# A Nanobody Against a Helix-Turn-Helix Domain Protein

The target is a helix-turn-helix domain protein from Planctomycetota.

Target sequence: MSQPPLLLTVGEIARRLDTKVHRIEYIIRSRHIEATGWAGHARVFSEANFDHIASELKRIDEERSATHSQLSTRKEVTR

Starting nanobody, the first working design, numbered sequentially along the chain: DVQLQASGGGSVQAGGSLRLSCVASQNIPSKLPMGWYRQVPGSQRERVALITSDVTFYAGSVEGRFTISRDNAKNSIYLQMNNLKPEDSAVYYCRADYRYEYWGQGTQVTVSS

Folding the sequences together gives this model.
Amino acid sequence: MSQPPLLLTVGEIARRLDTKVHRIEYIIRSRHIEATGWAGHARVFSEANFDHIASELKRIDEERSATHSQLSTRKEVTR
Amino acid sequence: DVQLQASGGGSVQAGGSLRLSCVASQNIPSKLPMGWYRQVPGSQRERVALITSDVTFYAGSVEGRFTISRDNAKNSIYLQMNNLKPEDSAVYYCRADYRYEYWGQGTQVTVSS
Repeated sequence: MSQPPLLLTVGEIARRLDTKVHRIEYIIRSRHIEATGWAGHARVFSEANFDHIASELKRIDEERSATHSQLSTRKEVTR
Repeated sequence: DVQLQASGGGSVQAGGSLRLSCVASQNIPSKLPMGWYRQVPGSQRERVALITSDVTFYAGSVEGRFTISRDNAKNSIYLQMNNLKPEDSAVYYCRADYRYEYWGQGTQVTVSS
């Protein structure tokens, strides 16, 4: 049994991932993710697009954590 | 309309474990994100964990100690909470976001030092 297809706007993606729209727009642009179609003037994205965007958001968050860890270690040595 | 029922809260000593459950009243698409949030009186509700079909997200304060999981056959998500700290004491809520934002009623977690 298949699930009904989900087509999502950028705003809906951001809401479902509990993050800011500009973060979703950055990922779409930088990873060259193409909209599945249009609902009026709004781009819509498939479940596969959503999964890709979620994975990229996760990767970005992991990179930020690794960077902060390195900086914190350095700062604690001097004083 | 979707109703979410959270359970599994209780009182434990610091270092203990609890497992929260959240059951949806009807089938939710298997890729629909669901999550756990917590709130201490007088503060805003904060995200603890979020699960999609492929990835999980955690608040930094709980990473390595908490694990969110999903059982689509039971329309449920879970939160395994290990090495609990007094700072984890809060009312925990589950959330689903389909056409509207749906919240369960809370379940209280209390961690004593």

Every structure and every change in binding described here is a computational model's prediction; none has been measured.

## L32I + P33A + F57T

Assessed with L32I, P33A and F57T together, the binder is predicted to underperform the working design. L32 and P33 sit in CDR1, where both lie against the target's R16 and P33 also reaches the target's F50. F57, in CDR2, covers the target's L57 and K58. The model finds no trustworthy placement for any of the three replacements, so their new contacts are unknown. One plausible reason for the loss is that threonine and alanine offer less nonpolar surface than phenylalanine and proline, but the three mutations cannot be separated. The starting nanobody remains the working design.

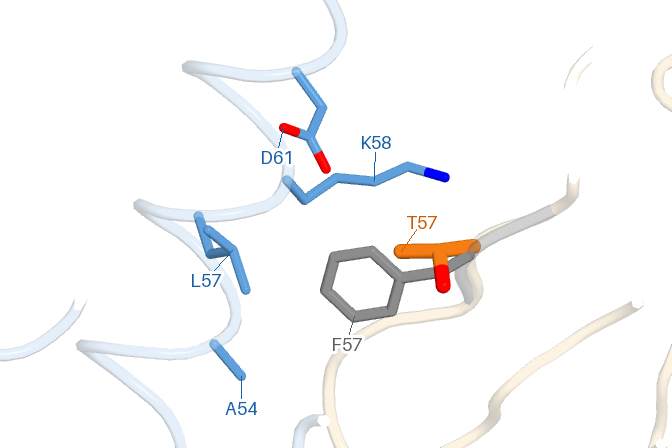
Close-up of F57T laid onto the earlier design's pose, with the old side chain in gray, the new one in orange, and the target's A54, L57, K58 and D61 in blue. Throughout, dashed lines are the polar contacts of just the one model drawn; the discussion ignores those that don't recur across predictions.

## P29Q + L32V + L50M

The predicted grip of the P29Q + L32V + L50M variant on the target tightens. Position 29, in CDR1, has no steady contact with the target before or after. V32 gives up the contact that L32 made with the target's R16. In CDR2, M50 keeps the place of L50 against the target's L17. Methionine's longer, more flexible nonpolar chain may suit that leucine better, though this candidate cannot show which mutation earns the gain. All three are carried forward into the new working design.

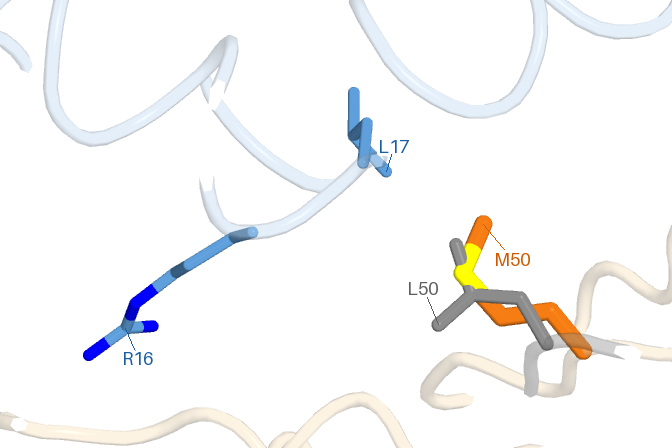
Close-up of L50M beside the target's R16 and L17.

## F57M + D97E + Y98D

With F57M, D97E and Y98D, the predicted association of this binder with the target seems to deteriorate. In the working design, F57 packs against the target's L57 and K58. In CDR3, D97 forms a salt bridge with the target's R15 and touches R16, while the backbone of Y98 hydrogen bonds to R16. None of the three new side chains can be placed reliably. Methionine is nonpolar like phenylalanine but lacks the flat aromatic ring, which may matter at position 57. With three contact residues altered at once, the blame stays shared. The working design is unchanged.

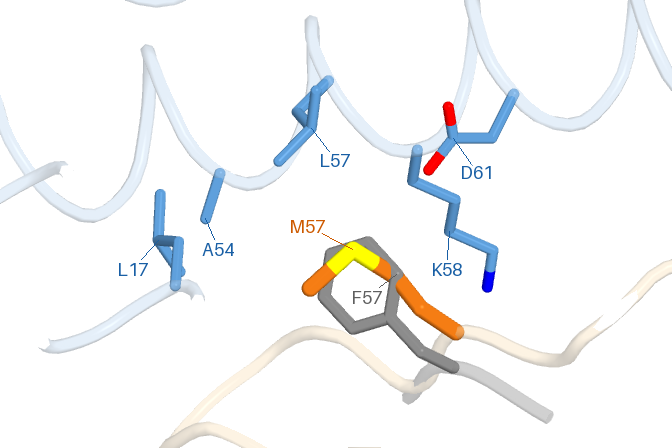
Close-up of F57M beside the target's L17, A54, L57, K58 and D61.

## E101D

E101D is likely a setback by the model's reckoning. E101 sits late in CDR3 and makes only a light contact with the target's R15. D101 has no steady contact at all, and the backbone hydrogen bond from Y98 to the target's R16 disappears as well. Aspartate carries the same negative charge as glutamate on a shorter side chain, so reduced reach toward R15 is a reasonable inference. The working design keeps E101.

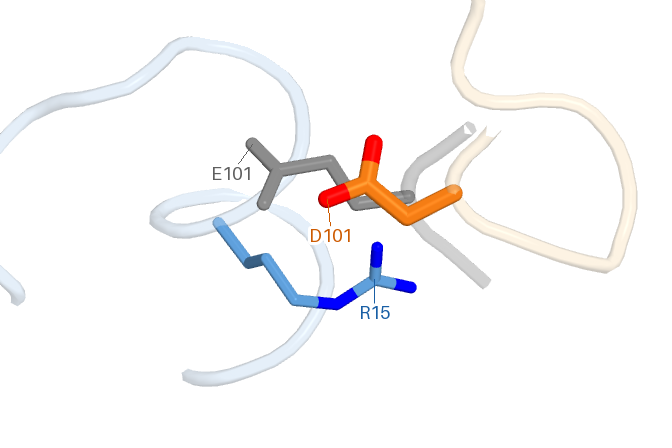
Close-up of E101D beside the target's R15.

## D97A

The D97A variant's predicted engagement with the target likely intensifies. D97 holds a salt bridge with the target's R15 and packs against R16. A97 keeps only the contact with R16, yet the charge pairing is not lost from the interface: E101 now forms a salt bridge with R15. T52 in CDR2 gives up its contact with the target's F50. Perhaps removing one acid leaves R15 free to pair with the other. As the only mutation here, D97A accounts for the whole predicted gain, and it joins the working design.

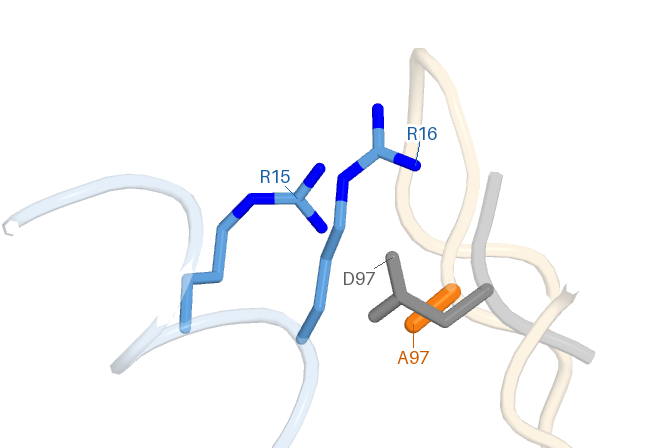
Close-up of D97A beside the target's R15 and R16.

## P33D + Y98N

P33D and Y98N together are predicted to render the binder far less potent at binding the target. P33 packs against the target's R16 and F50; D33 keeps both contacts and adds a salt bridge with R16. In the working design, Y98 hydrogen bonds to the target's Q3, and its backbone bonds to R15 and R16. N98 retains just a faint contact with R16, and the salt bridge between E101 and R15 is gone. The new charge pair apparently does not make up for these losses, though the two mutations are not separated. The working design stands.

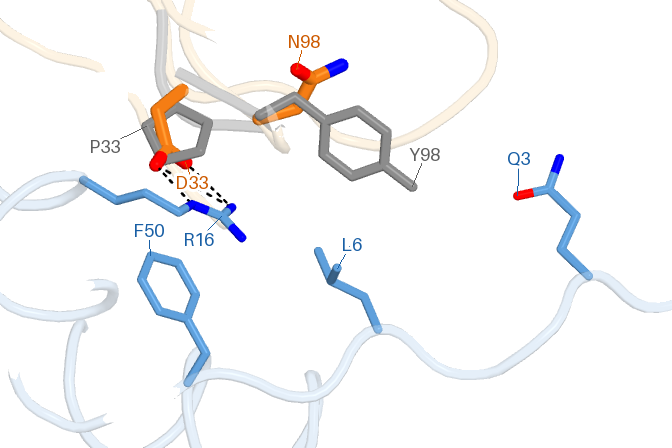
Close-up of P33D and Y98N beside the target's Q3, L6, R16 and F50.

## T52Q

Assessed with T52Q, the binder is predicted to underperform the working design by a wide margin. T52, in the middle of CDR2, only grazes the target's L17 and A54. The model cannot place Q52 with confidence. Glutamine is longer and still polar, so it may be hard to accommodate beside those two nonpolar residues. A position with slight contacts can evidently still be sensitive in the model. T52 stays in the working design.

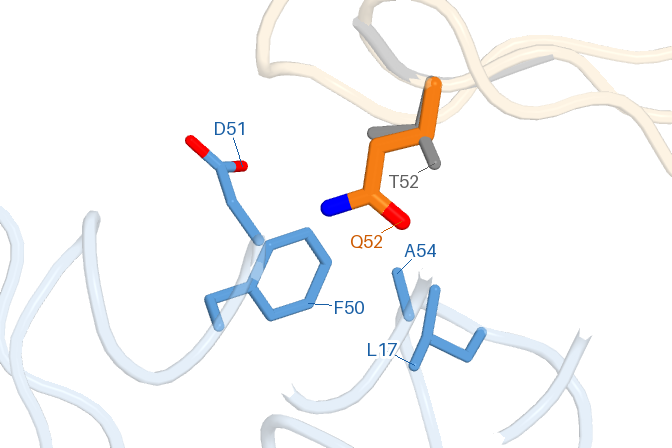
Close-up of T52Q laid onto the earlier design's pose, beside the target's L17, F50, D51 and A54.

## S53D

The predicted grip of the S53D variant on the target loosens greatly. S53, in CDR2, hydrogen bonds to the target's D51. D53 has no dependable placement, so its actual contacts cannot be read. The chemistry offers a likely reason: the mutation brings a negative charge to a spot facing a negatively charged residue, where repulsion would be expected in place of a hydrogen bond. The working design retains S53.

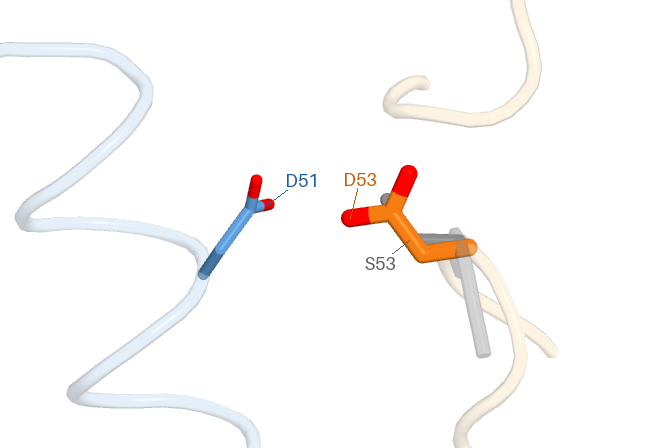
Close-up of S53D laid onto the earlier design's pose, beside the target's D51.

## S53F + R95W + Y98R

With S53F, R95W and Y98R, the predicted association of this binder with the target seems to deteriorate severely. S53 hydrogen bonds to the target's D51. R95, at the start of CDR3, uses its side chain to hydrogen bond to the backbone of the target's R15 and R16. Y98 bonds to Q3 and, through its backbone, to R15 and R16. All three replacements lack a reliable placement. Phenylalanine cannot form the side-chain hydrogen bond that serine makes, and that may contribute, but no single mutation can be held responsible. The working design is kept.

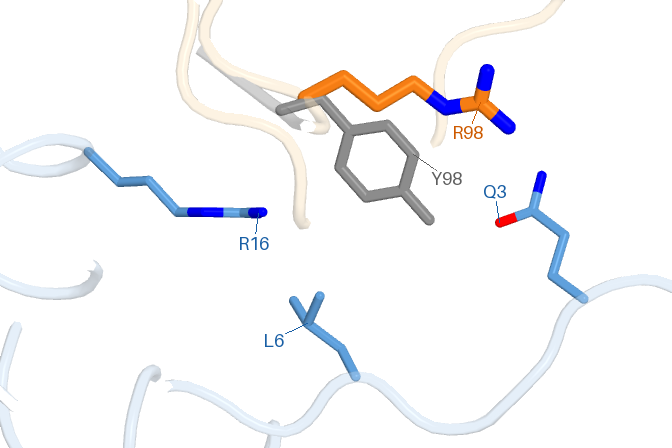
Close-up of Y98R laid onto the earlier design's pose, beside the target's Q3, L6 and R16.

## T52I + Y100W

T52I with Y100W is likely a major setback, according to the model. I52 packs more firmly on the target's L17 than T52 does. In CDR3, W100 grazes the target's R15 much as Y100 does, and the backbone of R99 gains a hydrogen bond to R15. On paper these contacts look no poorer than before, so they do not explain the predicted drop. Both new side chains are bulkier, which could strain the fit, but that is only a possibility. Neither mutation is adopted.

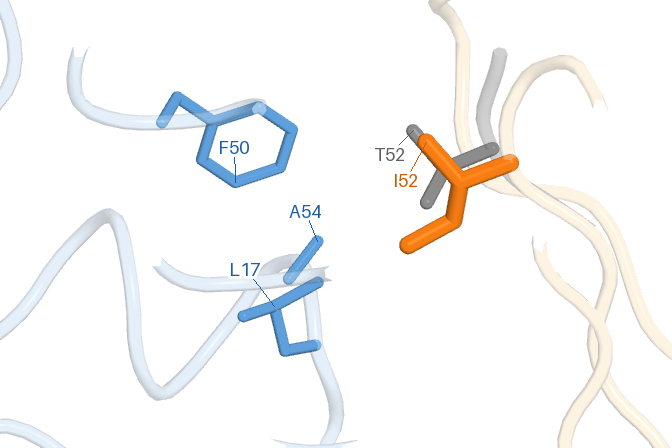
Close-up of T52I beside the target's L17, F50 and A54.

## M50L + A97D

The predicted engagement of the M50L + A97D variant with the target likely fades, and by a large amount. Both mutations restore residues of the starting nanobody. L50 still packs on the target's L17. D97 contacts R15 and R16 and regains its salt bridge with R15, while E101 loses its own. The exchange of one salt bridge for another agrees with the earlier D97A result, in which alanine at 97 was favored. How much M50L adds to the loss is not resolved. M50 and A97 both stay.

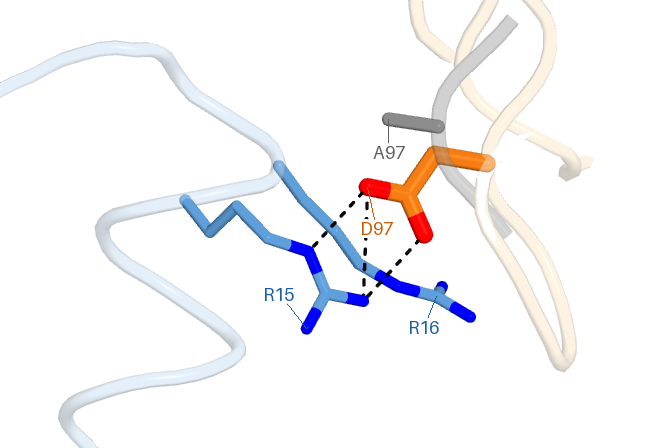
Close-up of A97D beside the target's R15 and R16.

## Y58F

Y58F is predicted to render the binder neither more nor less potent at binding the target. Y58 lies at the end of CDR2 and has no steady contact with the target; F58 has none either. The two side chains differ only by a hydroxyl group, and with no partner for that group, little change would be expected. The working design keeps Y58.

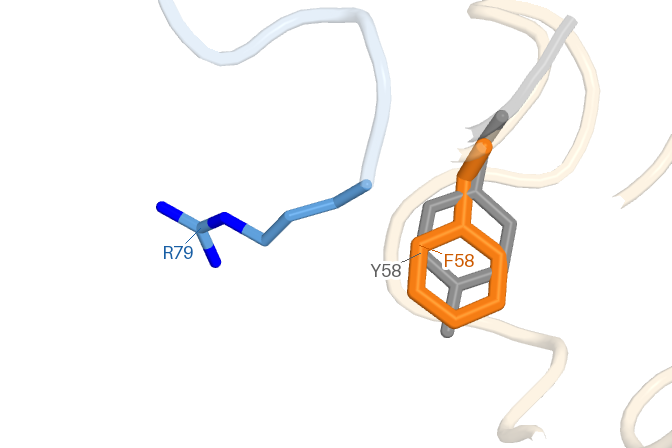
Close-up of Y58F beside the target's R79.

## T56L + Y98P

Assessed with T56L and Y98P, the binder is predicted to underperform the working design. T56, in CDR2, hydrogen bonds through its backbone to the target's K58, and L56 preserves that bond. P98 keeps a backbone hydrogen bond to R16 but loses those to Q3 and R15. R99 gains a salt bridge with the target's E12, which evidently does not offset the damage. The lost link to R15 is a plausible cost, although T56L may also play a part. The working design is unaltered.

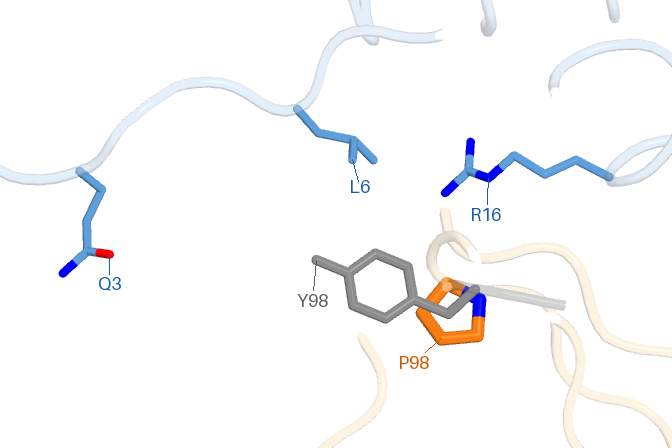
Close-up of Y98P beside the target's Q3, L6 and R16.

## S53G + Y58Q + Y100F

The predicted grip of the S53G + Y58Q + Y100F variant on the target loosens greatly. G53 loses the hydrogen bond that S53 makes with the target's D51. Position 58 has no steady contact in either form, and F100 brushes R15 as Y100 does. Glycine has no side chain with which to replace serine's bond, so S53G is the likeliest source of the loss, though the candidate does not isolate it. The working design goes on unchanged.

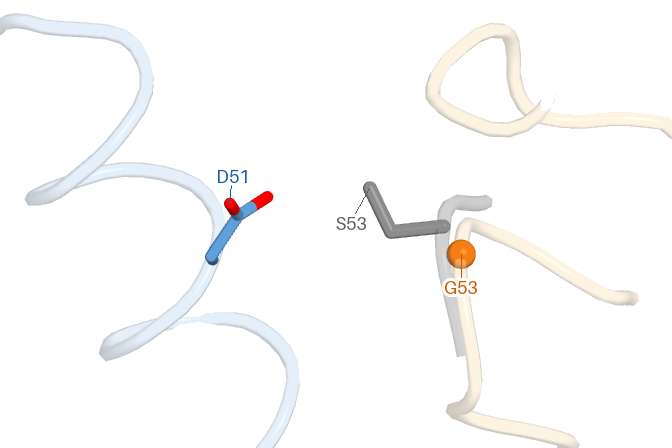
Close-up of S53G beside the target's D51.

## F57H + Y58W

With F57H and Y58W, the predicted association of this binder with the target seems to deteriorate severely. F57 packs on the target's L57 and K58, while Y58 makes no steady contact. Neither H57 nor W58 can be placed with confidence. Histidine is aromatic but smaller and more polar than phenylalanine, so it may cover the target's L57 less well. The bulk of tryptophan next door could also contribute. F57 and Y58 remain.

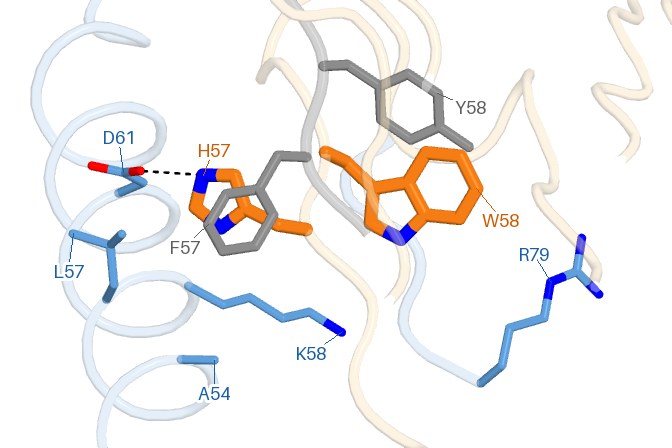
Close-up of F57H and Y58W beside the target's A54, L57, K58, D61 and R79.

## K31I + Y98E

K31I with Y98E is likely an improvement in the model's view. K31, in CDR1, packs only on the target's E47; I31 reaches E47, F50 and D51. E98 gives up the hydrogen bond to Q3 and the backbone bond to R16 but keeps the backbone bond to R15, and the backbone of R99 adds another to R15. Nonpolar isoleucine is a natural neighbor for the aromatic F50, which may underlie part of the gain. The share owed to Y98E is unknown. Both mutations enter the working design.

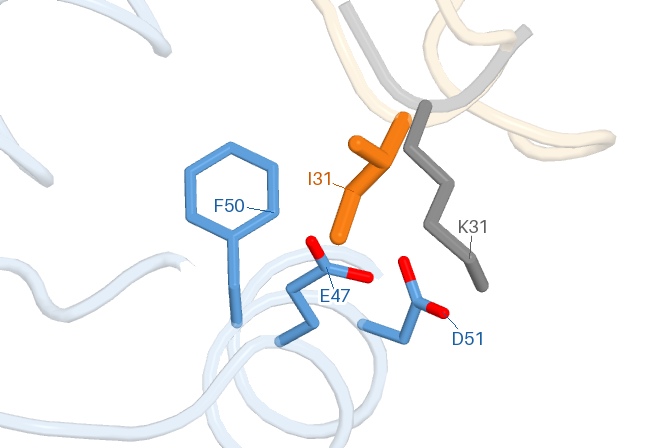
Close-up of K31I beside the target's E47, F50 and D51.

## Y100Q

The Y100Q variant's predicted engagement with the target likely remains steady. Y100 touches the target's R15 only lightly, and Q100 does the same. Exchanging an aromatic side chain for a smaller polar one seems to matter little where the contact is so slight. With no predicted advantage, the mutation is not carried forward.

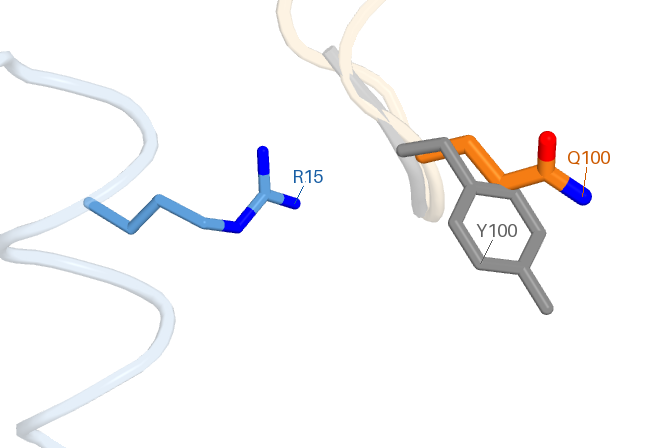
Close-up of Y100Q beside the target's R15.

## V55H + F57Y

V55H and F57Y together are predicted to render the binder far less potent at binding the target. V55, in CDR2, packs on the target's K58; H55 holds that contact and adds S55. Y57, however, leaves L57 and K58 and merely skims D61, while I31 loses its contact with D51. Tyrosine's added hydroxyl makes the ring more polar, perhaps less suited to the target's L57. V55H is not tested apart from it. The working design keeps V55 and F57.

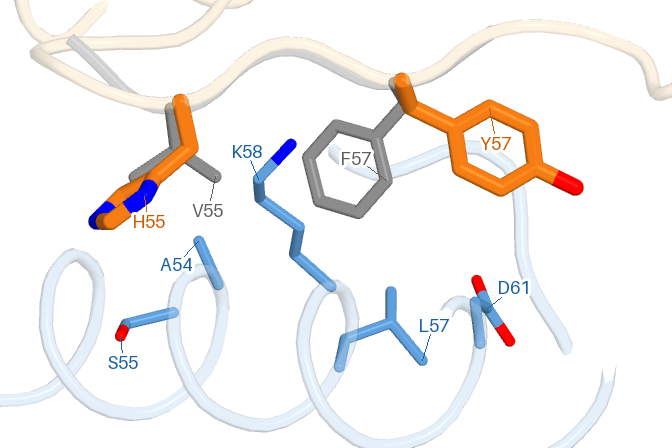
Close-up of V55H and F57Y beside the target's A54, S55, L57, K58 and D61.

## The Final Design

The best design overall carries P29Q, K31I, L32V, L50M, D97A and Y98E, and it is predicted to bind far better than the starting nanobody.

Final nanobody sequence: DVQLQASGGGSVQAGGSLRLSCVASQNIQSIVPMGWYRQVPGSQRERVAMITSDVTFYAGSVEGRFTISRDNAKNSIYLQMNNLKPEDSAVYYCRAAERYEYWGQGTQVTVSS

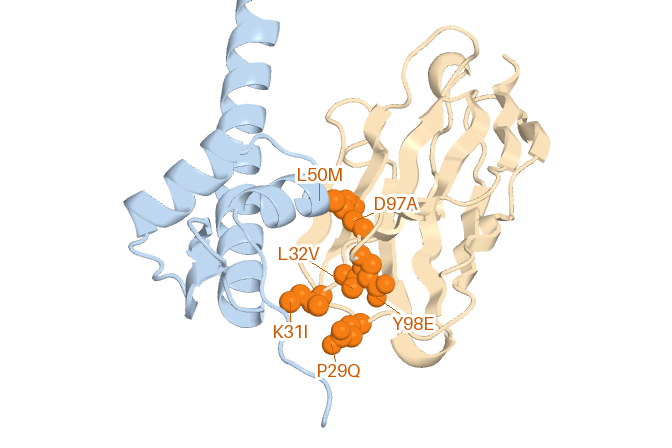
The whole final complex, with the target in pale blue, the binder in pale orange, and the side chains that differ from the start shown as orange spheres.

## What This Target Wants from a Binder

The predictions favor a CDR2 that pairs nonpolar packing with one well-placed hydrogen bond. At 57 they favor phenylalanine against the target's L57 and K58: threonine, methionine, histidine and tyrosine all accompany losses, though never alone. At 53 they favor serine, which bonds to the target's D51. Aspartate fails there by itself, while phenylalanine and glycine fail in company. Threonine is favored at 52, where glutamine alone is costly. Methionine at 50 suits the target's L17, with its separate benefit unproven.

In CDR1, isoleucine at 31 gains contact with the target's F50, but it arrived together with Y98E. Proline at 33 is the safer choice, since alanine and aspartate appear only in losing combinations.

In CDR3, the predictions favor one acid for the target's R15, supplied by glutamate at 101, with small alanine at 97. Shortening that glutamate to aspartate is unfavorable. At 98, glutamate appears in a winning pair, while aspartate, asparagine, arginine and proline appear in losing groups, so the preference is tentative. R95 is best kept for its bonds to the target's backbone, though its only replacement was tested in a group.

Some positions look forgiving: 58 accepts phenylalanine and 100 accepts glutamine with little predicted change. The main things to avoid are a negative charge at 53 facing D51, a polar or non-aromatic substitute at 57, and the assumption that a new salt bridge or extra contact must improve binding.